Researcher: The target is a NIPSNAP domain-containing protein from Pseudomonadota: MILDERTYSIEPAHVGTYLDLYVDEGMAIQVSHLGTLVGWFTQDIGAVNDVVHIWQYDDLADRQRRRAAMEADPAWQAFRAKAAPLVQAMRSRILKPTWFSPLGGTGLRP

The starting minibinder is: MNADPDALRAFLERYGGALTRLEYRGFRSLLKTLIKEKGDPEKSEAVSRQFAVILRRVAEDAGDPEARRVARRIIREGMQ

Here is the predicted structure of the unmutated complex.
């Protein structure tokens, strides 16, 4: 199991606008394709216009398959077209759990 | 969780006032997608998990006792 931690930097003063648009038009579509949303966060300190959302996949092949299906969905494409002006930057990190992680850990050293 | 779309629609109509503004908008969007994807069990289950987030908050925090009771029932029945 892997995690994809995605960070988007939102236009200042528009985090609320982005959240409203995502909830209305993007969230349910994205969840239906990607499957497991671990958490969705606004950043409280530091880059306060950033949002962070974390997705769980079986492996990189599962992630690729699910993301390709989402990116091919016309409803997702329509959401992305509306959202793009609000997003300044996007980045992601692919994380693997340690054996002792409460999420994805086996509890046993491999 | 496999929540019943009819129960969720009735909940939104009768107890939508127990939802925050963002919860209401999310609930409505999730319901539209659940109806669209009803023929796909994996997608329906993924969407249903997001309903559970909203309904657990209602069950724990809503002022309306009937809204709390109905939210608990929908969660319980969807987990079977």
């Amino acid at each position: 199991m892997i995690l994809d931690e995605r960070t988007y930097s939102i236009e200042p003063a528009h985090v609320g606008t982005y959240l409203d648009l995502y909830v209305d038009e993007g969230m349910a579509i994205q969840v239906s394709h990607l499957g497991t949303l671990v958490g969705w966060f606004t950043q409280d300190i530091g880059a306060v216009n950033d949002v962070v959302h974390i997705w769980q996949y079986d492996d990189l092949a599962d992630r690729q398959r699910r993301r390709a299906a989402m990116e091919a969905d016309p409803a997702w494409q329509a959401f992305r077209a509306k959202a793009a002006p609000l997003v300044q930057a996007m980045r992601s990190r692919i994380l693997k759990p340690t054996w002792f992680s409460p999420l994805g850990g086996t509890g046993l050293r491999p | 969780m496999n929540a019943d779309p009819d129960a969720l629609r009735a909940f939104l109509e009768r107890y939508g006032g127990a939802l925050t503004r963002l919860e209401y908008r999310g609930f409505r969007s999730l319901l539209k997608t659940l109806i669209k994807e009803k023929g796909d069990p994996e997608k329906s289950e993924a969407v249903s998990r997001q309903f559970a987030v909203i309904l657990r908050r209602v069950a724990e925090d809503a002022g309306d006792p009937e809204a709390r009771r109905v939210a608990r029932r929908i969660i319980r029945e969807g987990m079977q």

Modeller: All structures, and all verdicts on whether a mutation strengthens binding, weakens it or leaves it unchanged, are computed rather than measured.

Researcher: The first step mutates the binder with L22N+R25W+G26A+V47F. L22 rests on target V23, R25 forms salt bridges with target D20 and D24, G26 grazes target V23 and M27, and V47 meets target S32. What happens?

Modeller: Predicted affinity is far lower. No reliable bound structure emerges, so the cause is uncertain, though removing the positive charge facing two aspartates may contribute.

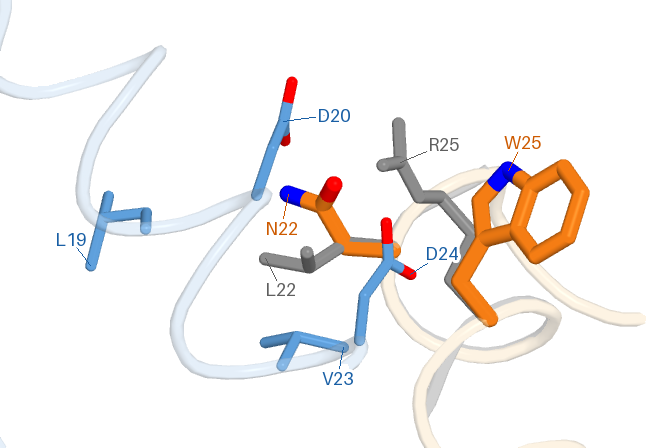
R25W and L22N overlaid on the baseline pose near target L19, D20, V23 and D24, with old side chains gray, new ones orange and target residues blue. Each close-up shows one of several predicted models, with close polar atoms joined by dashes; the text follows the consensus of the predictions, so the two can differ.

Researcher: What about G26N+R49A? Besides that glycine, it replaces an arginine that hydrogen-bonds to the backbone of target G35.

Modeller: This variant is less likely to bind, by the model. Binder N26 presses against target V23, A49 makes no lasting contact, and Q50 replaces L30 against target M27. Crowding or the missing hydrogen bond could be responsible.

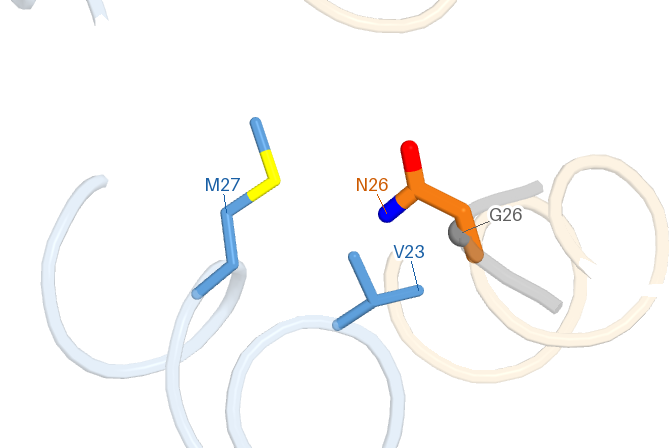
G26N beside target V23 and M27.

Researcher: Next is R21K+L22R+L30T+K43S. Binder R21 pairs with target D20, the leucines cover target V23, M27 and A28, and K43 lies against target S32.

Modeller: Predicted affinity falls sharply, and the binder cannot be placed with confidence. Making both leucines polar plausibly spoils a hydrophobic patch, but the mutations' effects cannot be separated.

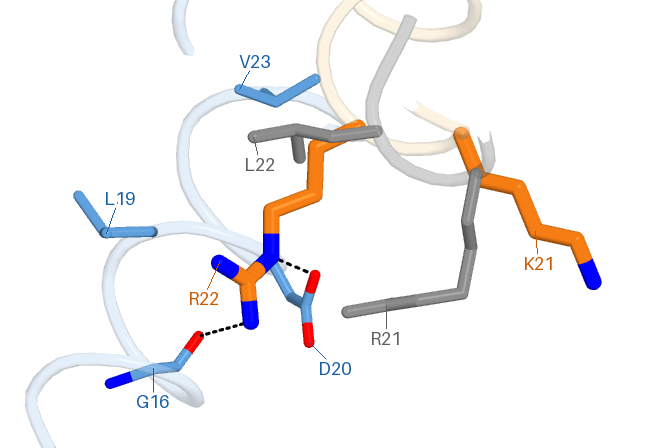
L22R and R21K near target G16, L19, D20 and V23.

Researcher: And L22Y+R25S+G26S+K43R? The three helix 2 residues face target D20, V23, D24 and M27, while K43, in helix 3, touches target S32.

Modeller: Predicted affinity is lower. Binder Y22 and S25 hydrogen-bond to target D20 and D24 respectively. Binder R43 hydrogen-bonds to target S32 and H33 and forms a salt bridge with target D73. These gains may not repay the lost leucine packing and R25 salt bridges.

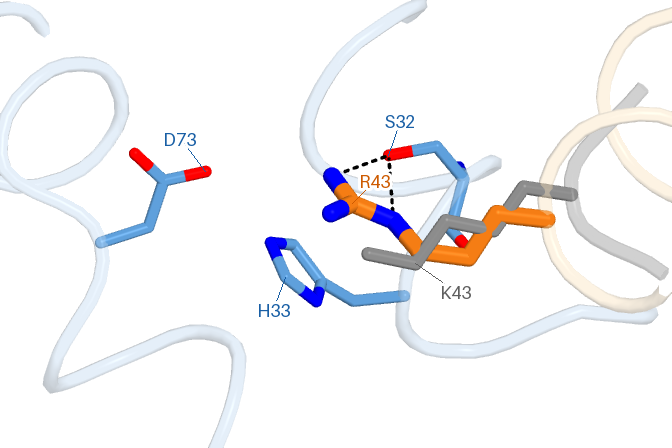
K43R with target S32, H33 and D73.

Researcher: R25V+T33E+E42W+K43Y changes R25 and K43 again, along with T33, which touches target A28, and E42, which pairs with target R66. How does it fare?

Modeller: By the model, it is far less likely to bind, and its placement is unresolved. Removing salt-bridge partners from both contact helices is a possible cause.

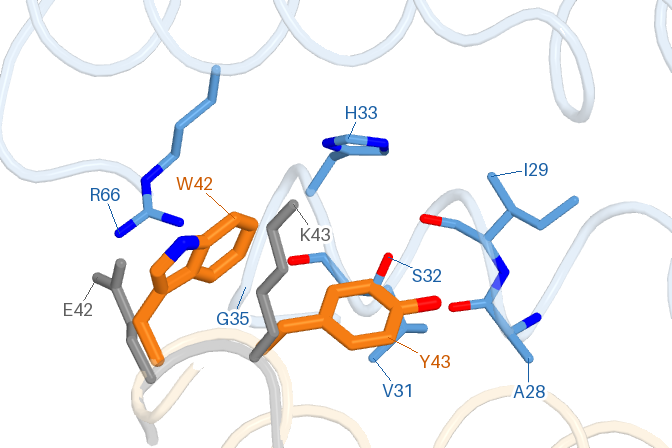
E42W and K43Y overlaid on the baseline pose, near target residues including V31, S32 and R66.

Researcher: Y15H+S44T alters helices 1 and 3, at positions with no consistent target contact. Does it matter?

Modeller: Predicted affinity is higher, and this becomes the baseline. Neither new residue engages the target steadily, so contacts do not explain the gain.

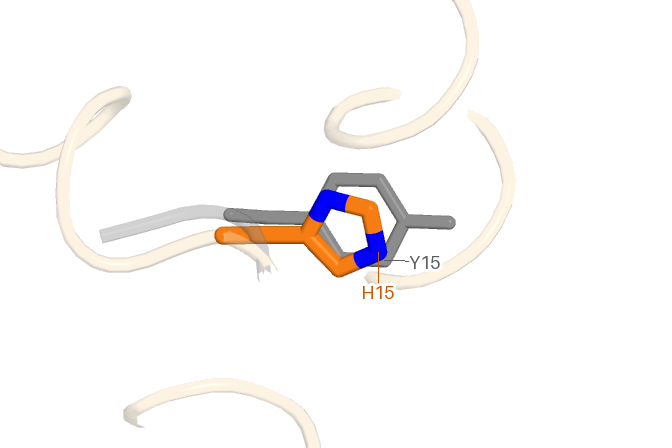
Y15H, with no target residue close enough to draw.

Researcher: On that baseline, what does G26V+I35R do? G26 only brushes target V23 and M27, and I35 has no regular target partner.

Modeller: It lowers predicted affinity. Binder V26 settles against target V23 and M27, but binder L30 loses M27, suggesting that valine crowds out existing packing. Binder E42 gains a salt bridge to target R65, while target D73 pairs with binder K36 but also lies near the like-charged binder E37.

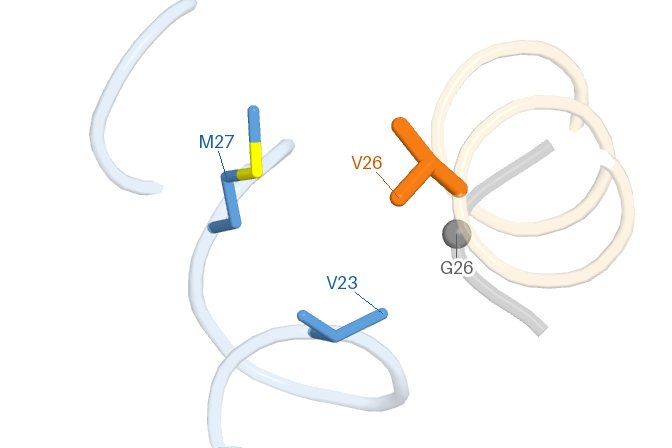
G26V beside target V23 and M27.

Researcher: R25H+K43T replaces the arginine bridging target D20 and D24 and the lysine on target S32. The result?

Modeller: Binding is far less likely, by the model, with no dependable complex to inspect. Histidine is shorter than arginine and mostly neutral, so it probably serves the aspartates poorly. Threonine also lacks lysine's reach and charge.

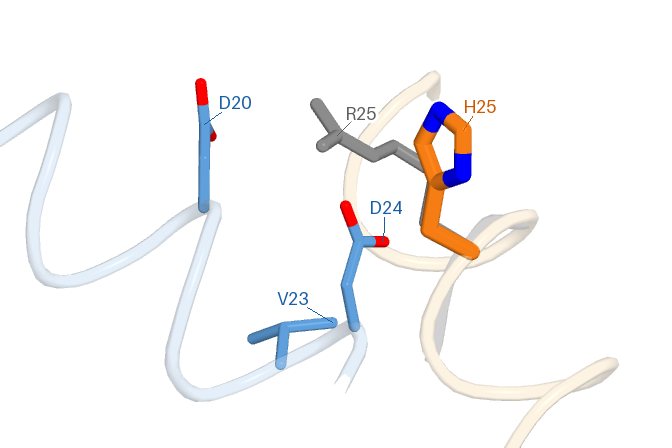
R25H overlaid on the baseline pose near target D20, V23 and D24.

Researcher: How about L22V+K43Y, at the contacts with target V23 and S32?

Modeller: Predicted affinity is much lower, and no convincing arrangement appears. Valine may be too short, or tyrosine may fit poorly where a flexible lysine lies.

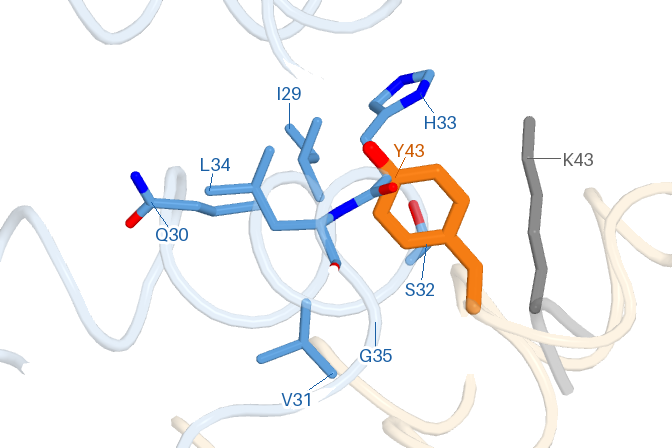
K43Y overlaid on the baseline pose beside target I29 through G35.

Researcher: Next comes L12Y+L22W+T33I+R69A. L22 touches target V23 and T33 touches target A28, while the other two lack stable target contacts.

Modeller: This design is more likely to bind, by the model, and becomes the baseline. Binder W22 spreads across target L19, D20 and V23, and I33 covers target A28 and I29. Among other gains, binder R49 hydrogen-bonds to target T36. Broader hydrophobic packing is a reasonable explanation, though no single mutation can take the credit.

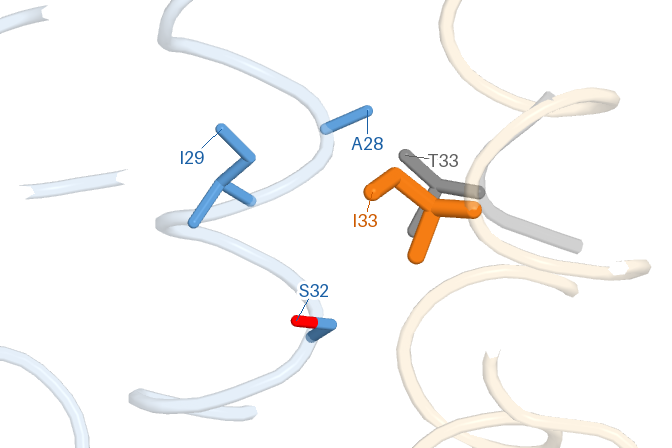
T33I with target A28, I29 and S32.

Researcher: What of G17D+G26V+E42A+S48D? E42 now pairs with target R65 and R66, G26 skims target V23 and M27, and G17 and S48 have no steady target partners.

Modeller: Predicted affinity drops steeply. Binder A42 loses the salt bridges, and V26 again meets target V23 and M27 as binder L30 loses M27. Lost charge pairing probably compounds the crowding.

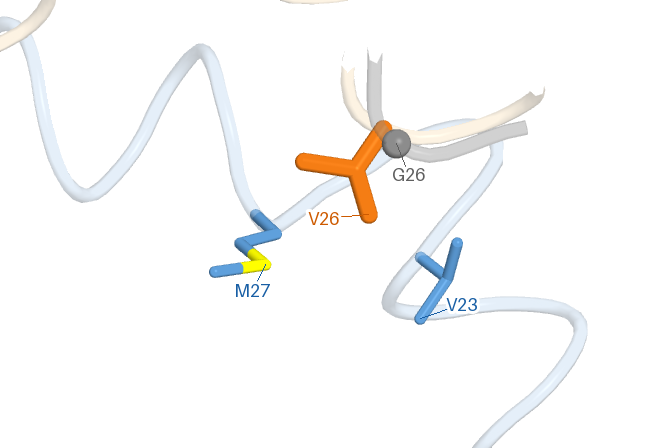
G26V with target V23 and M27.

Researcher: A3L+E45D changes a loop residue and a helix 3 residue, neither in regular contact with the target. What follows?

Modeller: Higher predicted affinity, so both mutations join the baseline. Neither makes a lasting target contact, leaving the reason unclear.

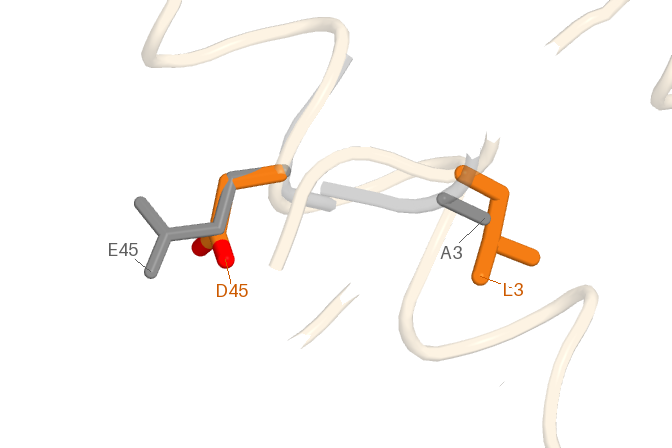
A3L and E45D, with no target residue near enough to draw.

Researcher: And W22Y+L30I? In this baseline, W22 leans on target D20, and L30 on target M27 and A28.

Modeller: The model makes this variant far less likely to bind. Binder Y22 hydrogen-bonds to target D20, I30 keeps only target M27, and I33 loses target I29. Isoleucine branches closer to the backbone than leucine, which may disturb packing more than a hydrogen bond can offset.

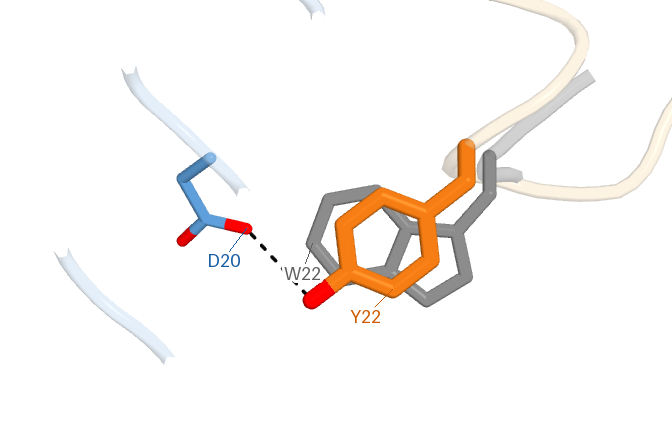
W22Y beside target D20.

Researcher: S29V+K43Y replaces the lysine on target S32 and a serine that hydrogen-bonds to the backbone of target V23 and D24. How does that go?

Modeller: Predicted affinity is far lower, without a trustworthy bound structure. Valine lacks serine's hydroxyl, but K43Y also appears in earlier steep drops, so either could be responsible.

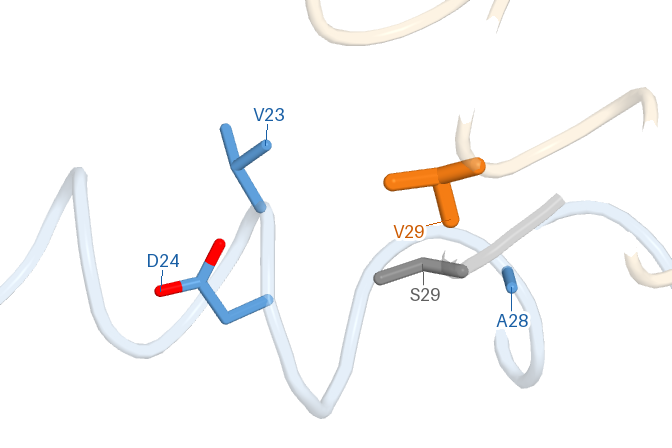
S29V near target V23, D24 and A28.

Researcher: What about S29H+K36Y, changing that same serine and a lysine that just reaches target A75?

Modeller: Binding becomes less likely, by the model. Binder H29 keeps the backbone bond to target D24 and lies against target D24, E25, A28 and I29. However, binder W22 loses target D20, and Y36 finds no stable partner. The bulkier histidine may shift helix 2.

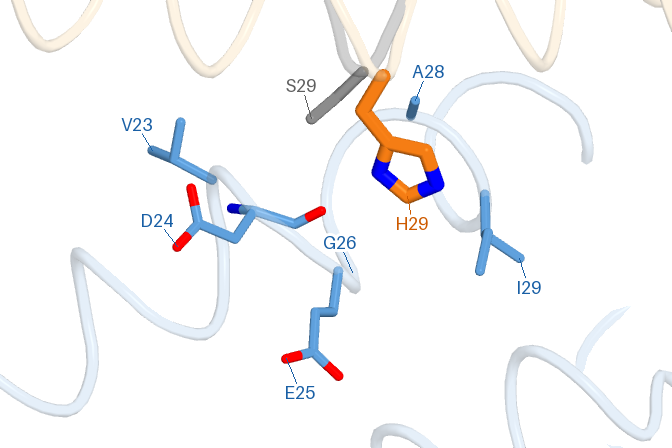
S29H among target V23, D24, E25, G26, A28 and I29.

Researcher: E42D+K43L alters the glutamate paired with target R65 and R66, plus the lysine against target S32. What is predicted?

Modeller: Much lower predicted affinity, with the binder's position uncertain. Aspartate keeps the charge but may not reach the arginines, while leucine removes the positive charge at binder position 43.

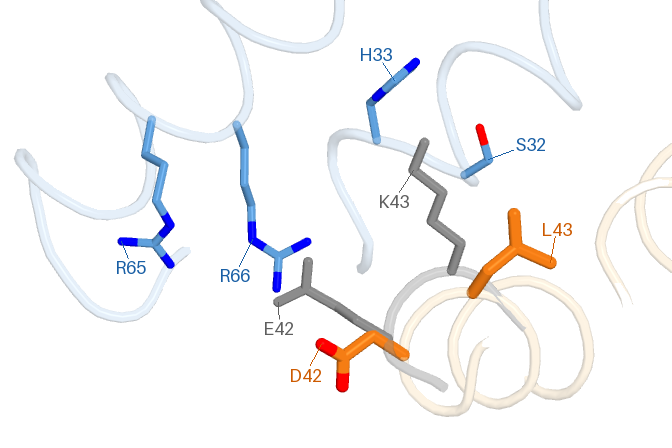
K43L and E42D near target S32, H33, R65 and R66.

Researcher: And W22H+I33Y? W22 rests on target D20, and I33 on target A28 and I29.

Modeller: It is far less likely to bind, by the model. Binder H22 only grazes target D20 and V23, whereas Y33 retains both of isoleucine's partners. That suggests tryptophan's broad ring is missed, though the tyrosine may also cost something.

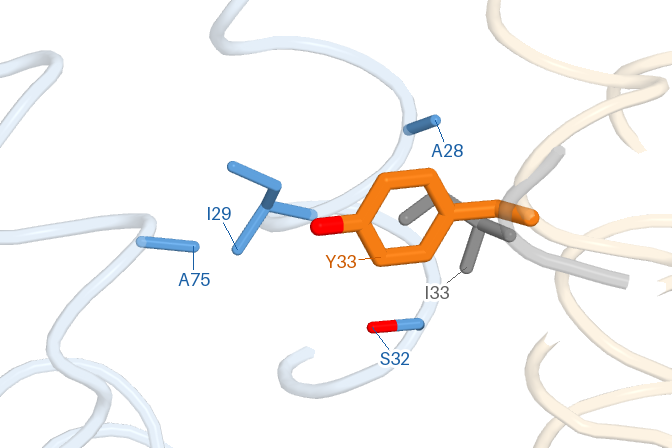
I33Y with target A28, I29, S32 and A75.

Researcher: Which design is best overall?

Modeller: The baseline carrying A3L+L12Y+Y15H+L22W+T33I+S44T+E45D+R69A, whose predicted affinity is far higher than the starting design's: MNLDPDALRAFYERHGGALTRWEYRGFRSLLKILIKEKGDPEKTDAVSRQFAVILRRVAEDAGDPEARAVARRIIREGMQ

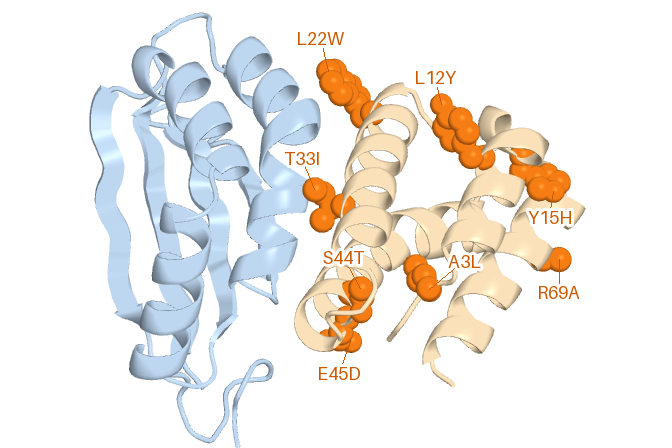
The final complex, with the target pale blue, the binder pale orange and side chains that differ from the start as orange spheres.

Researcher: What does this target want from a binder?

Modeller: The predictions favor hydrophobic packing flanked by complementary charges. On binder helix 2, that means a broad W22 against target D20, positive R25 for target D20 and D24, and a small hydrogen-bonding S29 against the target backbone. Aliphatic L30 and I33 cover target M27, A28 and I29, with binder G26 apparently leaving them room.

On binder helix 3, they favor negative E42 for target R65 and R66, long, positive K43 beside target S32, and R49 hydrogen-bonding to target G35 and T36. Binder A46, V47 and Q50 complete the packing around target V31 and S32.

They argue against enlarging binder G26, removing those charges, or trading packing for polar contacts. Because every step combines mutations, these individual preferences remain inferences, and some gains arise at positions with no steady target contact.